The starting design was a 63-residue helical minibinder against a nitroreductase domain-containing protein from Pseudomonadota.

Target sequence: MSIAALHAARTKLMADAPLNAFWQARYSRSARHLVGYKRAVSATDFPFVSYSPALSTRAKQVGGWHQERVAIVVGVHEPDITNDVFDGITQLAVAEQLIFNCLETGDLGAGAIYLGEARVIHDLAIRHPFHEIEISMLLGWR

Starting design: QPTSEEIVERGKKVVKVFPGLKDAYEFYVEHEDDDDDDDDDGFNLSIFKKAFRRIIRRLEKKL

Folding the sequences together gives this model.
Amino acid sequence: MSIAALHAARTKLMADAPLNAFWQARYSRSARHLVGYKRAVSATDFPFVSYSPALSTRAKQVGGWHQERVAIVVGVHEPDITNDVFDGITQLAVAEQLIFNCLETGDLGAGAIYLGEARVIHDLAIRHPFHEIEISMLLGWR
Amino acid sequence: QPTSEEIVERGKKVVKVFPGLKDAYEFYVEHEDDDDDDDDDGFNLSIFKKAFRRIIRRLEKKL
Repeated sequence: MSIAALHAARTKLMADAPLNAFWQARYSRSARHLVGYKRAVSATDFPFVSYSPALSTRAKQVGGWHQERVAIVVGVHEPDITNDVFDGITQLAVAEQLIFNCLETGDLGAGAIYLGEARVIHDLAIRHPFHEIEISMLLGWR
Repeated sequence: QPTSEEIVERGKKVVKVFPGLKDAYEFYVEHEDDDDDDDDDGFNLSIFKKAFRRIIRRLEKKL
């Protein structure tokens, strides 16, 4: 199944203790981990991590590895601005680092691995107090 | 950057501790001498090899 690596990444991030502690400290709840995209429109939709396939490349050979580019969107709700800094941007920078710390160990489980080649589209604060980043990365599976 | 042979030796130790990487390790060993084709629209072996070496280096520090 072409989204198996996406599910492995999601399972790993749902289980990541540092990331869970970050959500608990700020929201007193877990983040929602969605497969697919839904535009968040209220404070109760946050925090979230959504996972979407962006581009798949199939192995050329029997027994080869597949590559899948996935998009991970991280959303936070943060109305505060401290010293002319949107606190939502600060939260997203921390969440980004925690997500990479988790995934960059490489083994995602279920036969999937983290391949890297990550790109981040940073938040422009145009939807304040809703803030989002999109992390694009390559995953590998057989 | 370590040689492919160095990654094969160091990867043995890492895979014993992180057995979920066994299939990736065996694939790396099997294809270490194969041509890297970065322009291939299919599987990109160069990306896989770079990623695997990085994983081994990172996890080795956790042993």

The binder met the target through its second and third helices. On helix 2, L21 lay against target D107, A24 against target W65 and I113, and F27 against target W65. Helix 3 ran along the site from a salt bridge between D40 and target K60 to another between R58 and target E104, with L59 beside target T105. In between, F43 touched target W65 and Q67, I47 met target E117 and L138, F48 covered target W65 and I113, A51 faced target L115, and I55 rested on target G106. The backbone of N44 hydrogen-bonded to target Q67, and R54 bonded to the backbone of target L115.

All structures and outcomes here were computed by a model, and none was checked experimentally. Each mutant was compared with the parent sequence, meaning the best design up to that point. Residues belong to the binder unless marked as the target's.

## Mutant 1

L21→M/L59→F made the design less likely to bind, by the model. M21 kept the contact with target D107 and reached target I113 too, but F59 only grazed target T105, where leucine had packed. The rigid ring may have fitted this end of helix 3 poorly, though neither edit was tried alone.

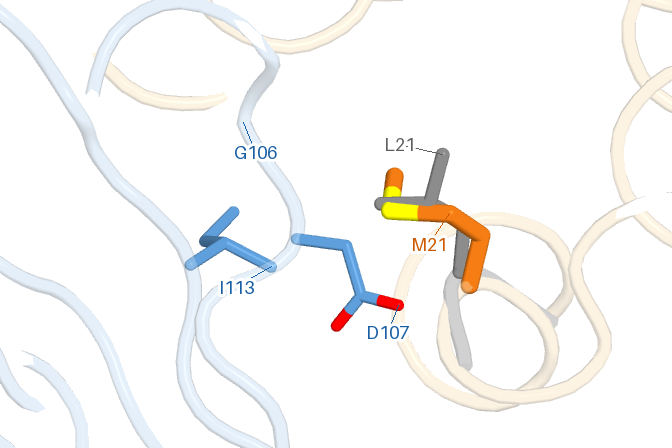
L21→M near target G106, D107 and I113, with the old side chain in gray, the new one in orange and target residues in blue. These views use one predicted model apiece and draw its polar contacts as dashes; the discussion ignores those that don't recur across predictions.

## Mutant 2

With A24→L/F27→D/A51→M/I55→V, predicted binding became far less likely. The model could not place the binder reliably. Enlarging two alanines that faced target W65, I113 and L115 may have crowded the interface, and aspartate was probably a poor partner for the target's tryptophan.

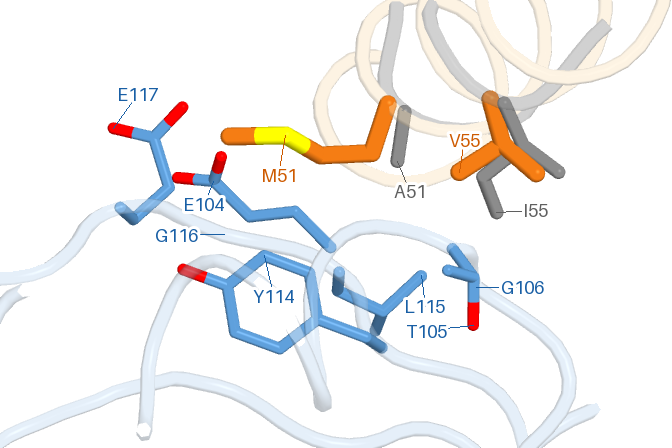
A51→M and I55→V, overlaid on the parent's pose, beside target G106 and L115.

## Mutant 3

The single edit F48→L left the design far less likely to bind in the model, with no dependable pose. F48 had spanned target W65 and I113 from the middle of helix 3. Since leucine is also hydrophobic, the ring's reach and flat shape probably mattered.

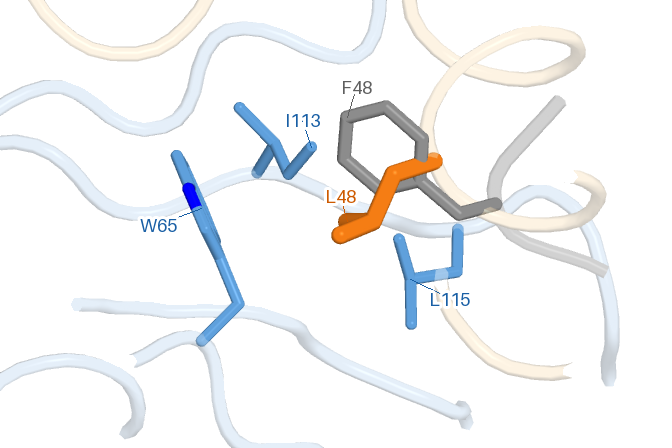
F48→L with target W65, I113 and L115.

## Mutant 4

The model rated N44→T/I47→W/R54→S/I55→H far less likely to bind and found no convincing arrangement. Serine was probably too short for R54's hydrogen bond to target L115, while rings replaced the isoleucines lying on target L138 and G106. No one edit could be blamed.

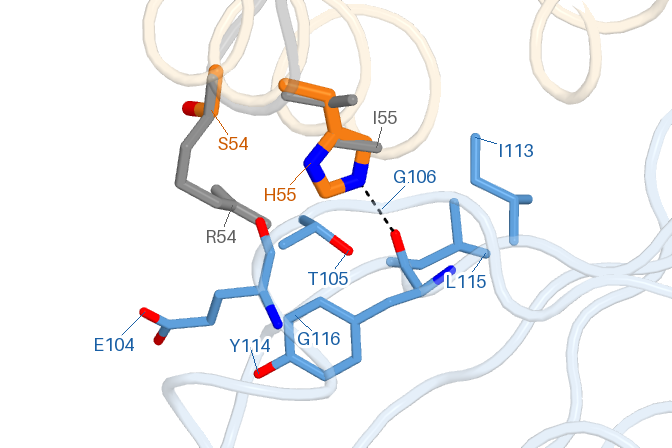
I55→H and R54→S near target G106, Y114 and L115.

## Mutant 5

T3→S/F27→L/D41→E/F43→K was about as likely to bind as the parent sequence, by the model, and was not kept. L27 still touched target W65, and loop position 3 still had no lasting contact. K43 gave up the packing on target W65 and Q67, but E41 reached target K60, H31 met target V62 and N44 settled against target Q67. These gains may have offset the loss.

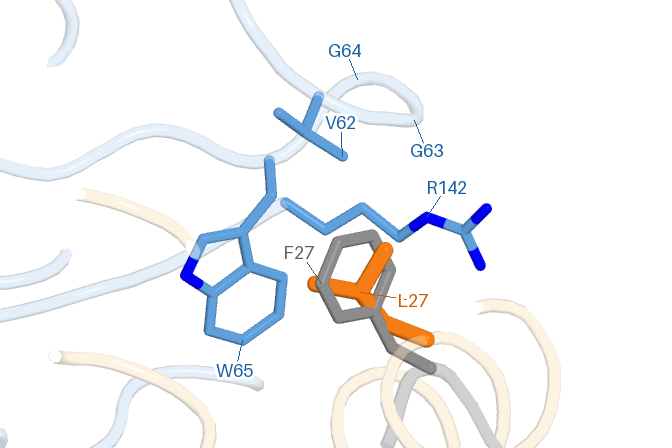
F27→L beside target V62, W65 and R142.

## Mutant 6

After L21→N/L59→T, binding was predicted to be far less likely, and the binder's placement was uncertain. The leucines had rested against target D107 and T105. Although those partners are polar, shorter polar side chains may have removed useful packing, either there or within the binder.

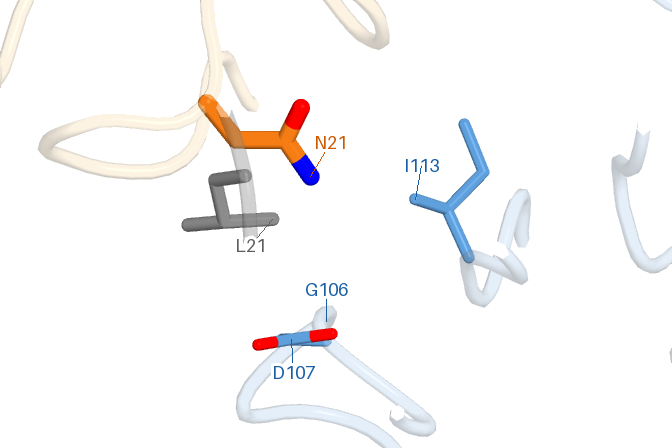
L21→N with target G106, D107 and I113.

## Mutant 7

G20→I/D40→Q/F48→W/L59→M came out far less likely to bind in the prediction, which gave no trustworthy pose. Glutamine lacked the charge that had paired D40 with target K60. Added bulk at position 20, near target D107, or at position 48, over target W65 and I113, may also have been hard to accommodate.

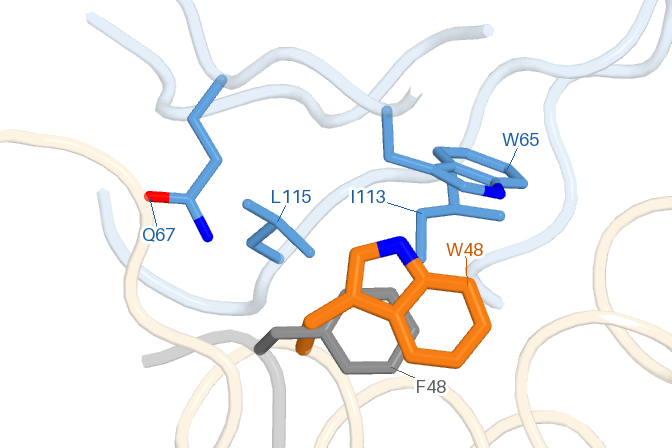
F48→W among target W65, Q67, I113 and L115.

## Mutant 8

N44→F made the design more likely to bind, by the model, and this mutant became the parent sequence. In place of a backbone hydrogen bond to target Q67, this helix 3 position now packed against target V62, W65 and Q67. The ring probably covered that partly hydrophobic patch better than a small amide could. Neighboring F43 lost its hold on target W65 and Q67, and target E117 exchanged its contact with I47 for a salt bridge with K50.

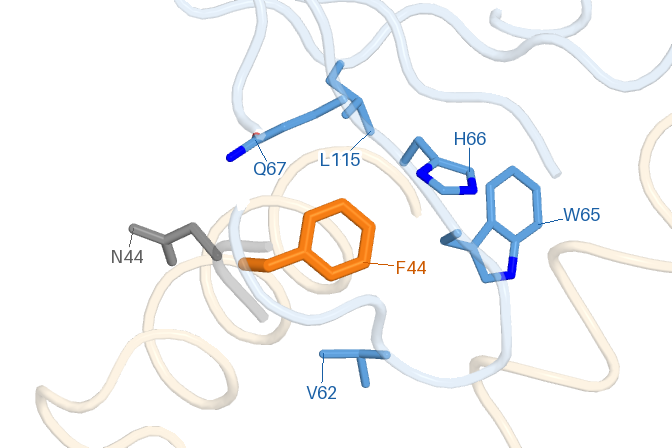
N44→F beside target V62, W65 and Q67.

## Mutant 9

With I55→K, the model judged binding far less likely. Isoleucine had nestled against target T105, G106 and I113, whereas lysine touched target L115 and hydrogen-bonded to the backbone of target E104 and Y114. Contacts shifted elsewhere too: F18 reached target T105, but I47 left target L138 and the K50 salt bridge broke. The new bonds probably did not repay the cost of putting a charge where nonpolar packing had been.

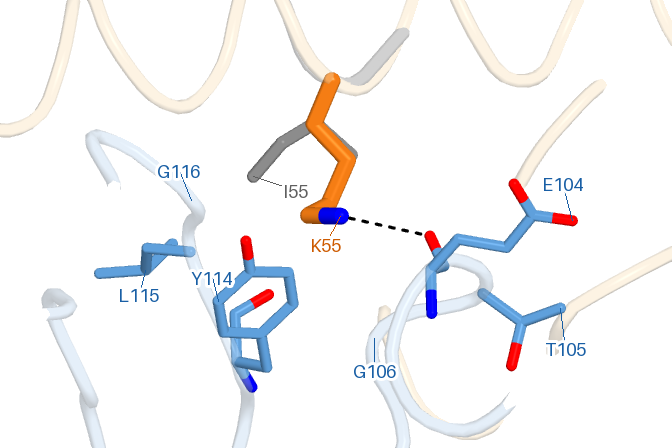
I55→K near target E104, Y114 and L115, with the parent binder overlaid on the new pose.

## Mutant 10

F27→H/F44→E/A51→K/I55→L was far less likely to bind according to the model, which settled on no clear pose. Charges now occupied positions that had faced target V62, W65 and L115, a likely mismatch with those hydrophobic side chains. The edits at 27 and 55 could also have contributed.

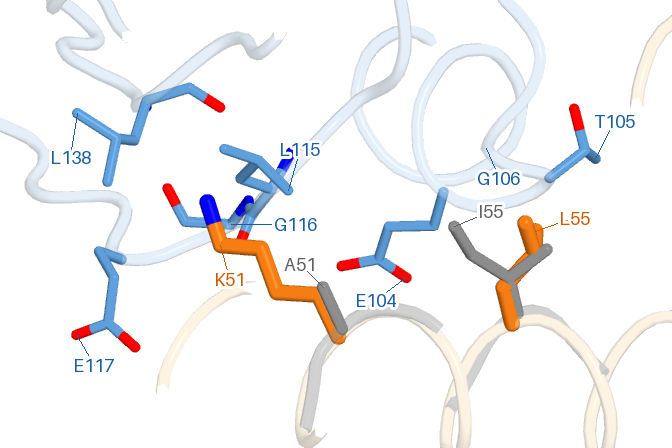
I55→L and A51→K, overlaid on the parent's pose, near target G106, L115 and E117.

## Mutant 11

D23→P/F27→W made modelled binding far less likely and left the pose unresolved. D23 had only brushed target W65 and R142, so proline may have acted by distorting helix 2. Tryptophan may also have been too large for the place F27 filled against target V62, G63 and W65.

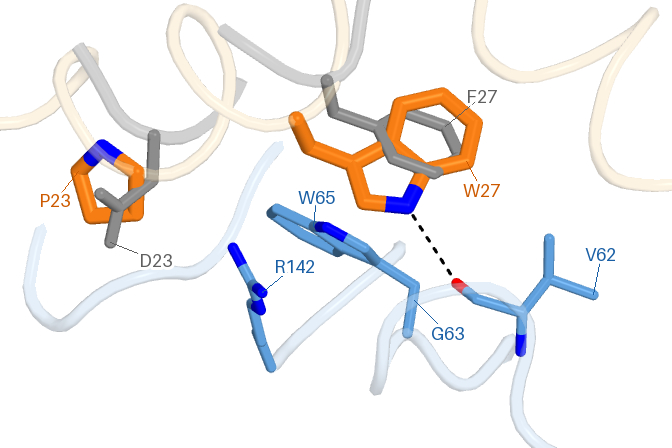
F27→W and D23→P with target V62, G63, W65 and R142.

## Mutant 12

The model found F18→H/K22→Q/D40→E/D41→E more likely to bind, and all four edits were carried forward. Positions 18, 22 and 40 had no persistent target contact before or after. E41 touched target V62 just as aspartate had, and F27 lost its contact with target G63. The contacts did not explain the gain.

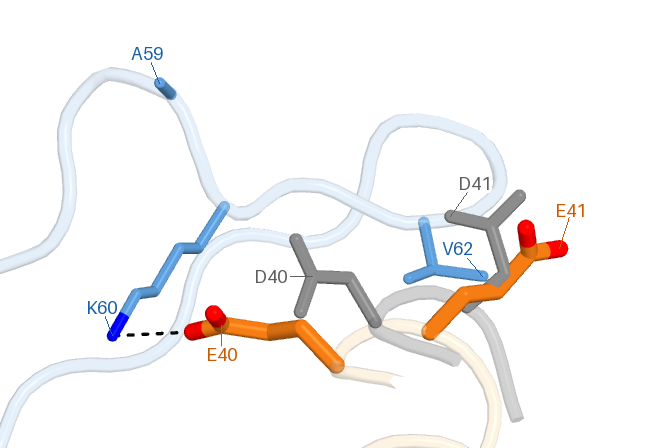
D41→E and D40→E near target A59, K60 and V62.

## Mutant 13

I55→Y left the design far less likely to bind, by the model. Where isoleucine had rested on target G106, tyrosine spread across target E104, T105, G106 and Y114 and hydrogen-bonded to the backbone of target Y114 and G116. As with lysine, new bonds did not make a better design. This spot, close against the target's main chain, seemed to favor a compact nonpolar side chain.

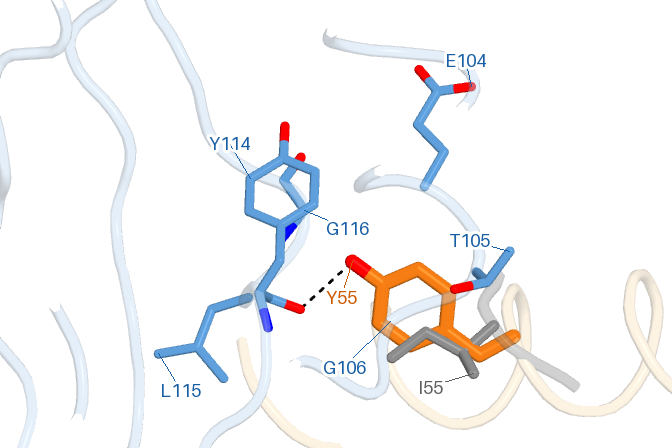
I55→Y among target E104, T105, G106, Y114 and G116.

## Mutant 14

For F27→A/R58→F, binding was computed to be far less likely. Alanine lost target V62 and scarcely reached target W65, and E41 also came away from target V62. F58 lay on target T105, giving up arginine's salt bridge to target E104. Uncovering the target's tryptophan was a plausible cause, but the edits were not separated.

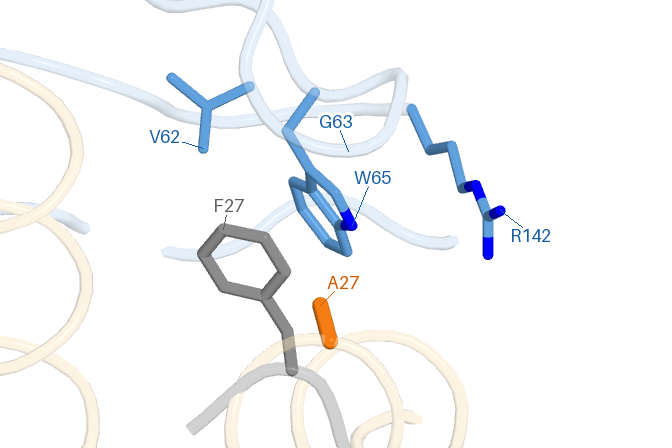
F27→A beside target V62, G63 and W65.

## Mutant 15

L21→V/E40→K/F44→L/R54→K gave a design far less likely to bind in the model. L44 kept target Q67 but traded target V62 and W65 for target T57 and A59, while F27, E41 and L45 all lost target V62. V21 still met target D107, and neither lysine made a firm contact. The withdrawal from target V62 suggested that the F44 ring had helped seat this region, though the other edits may have shared the blame.

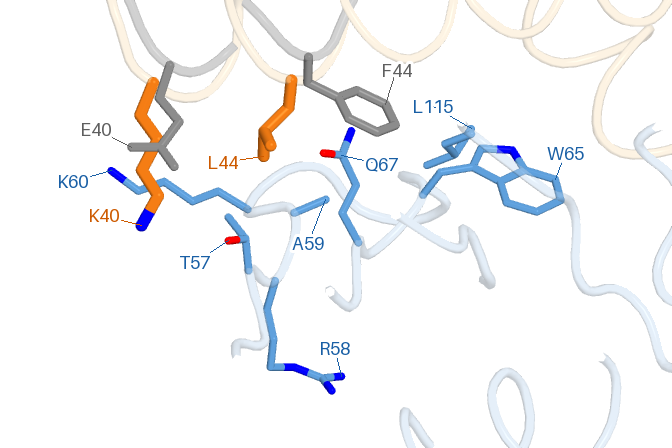
F44→L and E40→K near target T57, A59, K60, W65 and Q67.

## Mutant 16

By the model, A24→F/I47→D/A51→Q/I55→F was far less likely to bind, and no reliable complex emerged. Larger side chains at 24, 51 and 55 may have held the helices off the target. Aspartate also put a negative charge where I47 had met acidic target E117 and hydrophobic target L138, probably suiting neither.

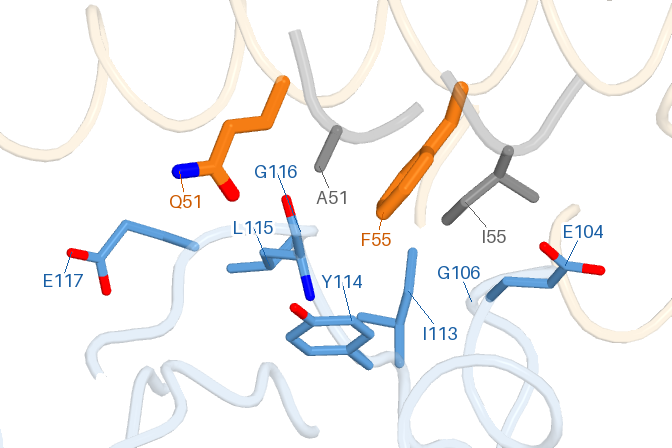
I55→F and A51→Q with target G106, I113 and L115.

## Mutant 17

E40→Q/R58→T left the predicted likelihood of binding about the same, so the parent sequence stayed. Position 40 had no stable contact either way. T58 only skimmed target E104 and T105, which suggested that arginine's salt bridge was dispensable. In hindsight, mutant 14 more probably suffered from alanine at 27 or the ring at 58 than from losing that bridge.

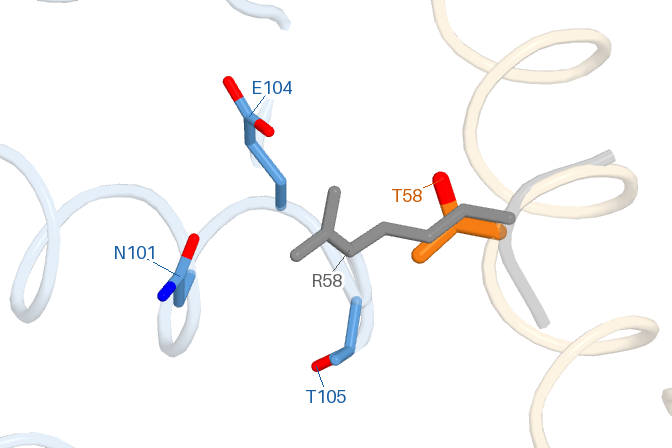
R58→T near target N101, E104 and T105.

## Mutant 18

With F27→L/E32→K, the design was more likely to bind, by the model, and both edits were kept. L27 held on to target W65 while releasing target V62, and loop position 32 made no lasting contact before or after. Nearby on helix 2, D23 gained packing and a salt bridge with target R142. The smaller leucine may have let the helix settle differently, but F27→L had also appeared in the neutral mutant 5, so it could not be credited alone.

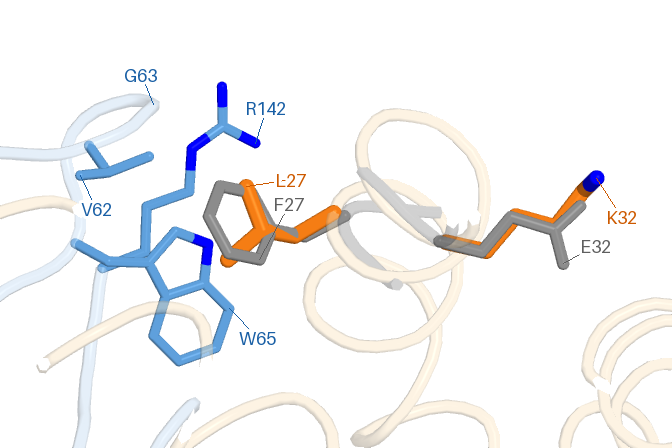
F27→L and E32→K with target V62, W65 and R142.

## The final design and what the target favored

Mutant 18 was the best design overall and was predicted to be far more likely to bind than the start. It carried F18→H/K22→Q/F27→L/E32→K/D40→E/D41→E/N44→F.

Final design: QPTSEEIVERGKKVVKVHPGLQDAYELYVEHKDDDDDDDEEGFFLSIFKKAFRRIIRRLEKKL

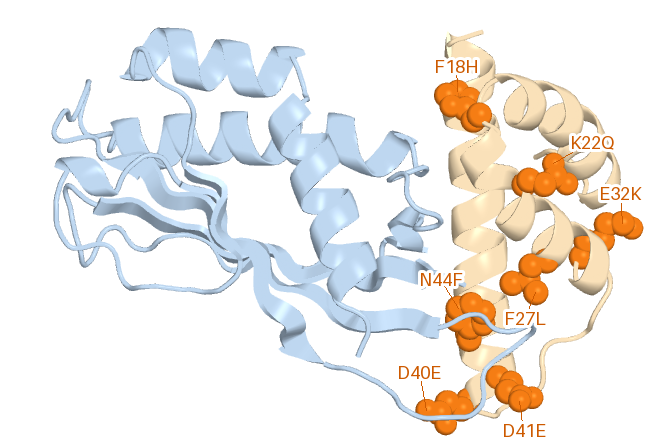
The final complex, with the target in pale blue, the binder in pale orange and side chains that differ from the start as orange spheres.

The predictions favored close hydrophobic cover of target V62, W65, I113 and L115. Single edits gave the firmest evidence: phenylalanine outdid asparagine at 44, against target V62, W65 and Q67, and outdid leucine at 48, against target I113. At 55, over target G106, isoleucine was much preferred to lysine or tyrosine, and every combination that replaced it also fared badly.

Grouped edits pointed more tentatively to small residues at 24 and 51, leucine at 21 and 59, isoleucine at 47, and leucine or phenylalanine at 27 against target W65. Around this core, D23, K50 and R58 formed salt bridges with target R142, E117 and E104 respectively, although the last appeared optional.

The predictions argued against putting charges on the hydrophobic face, enlarging its alanines, shrinking the rings at 44 and 48, or trading the fit of I55 for extra hydrogen bonds.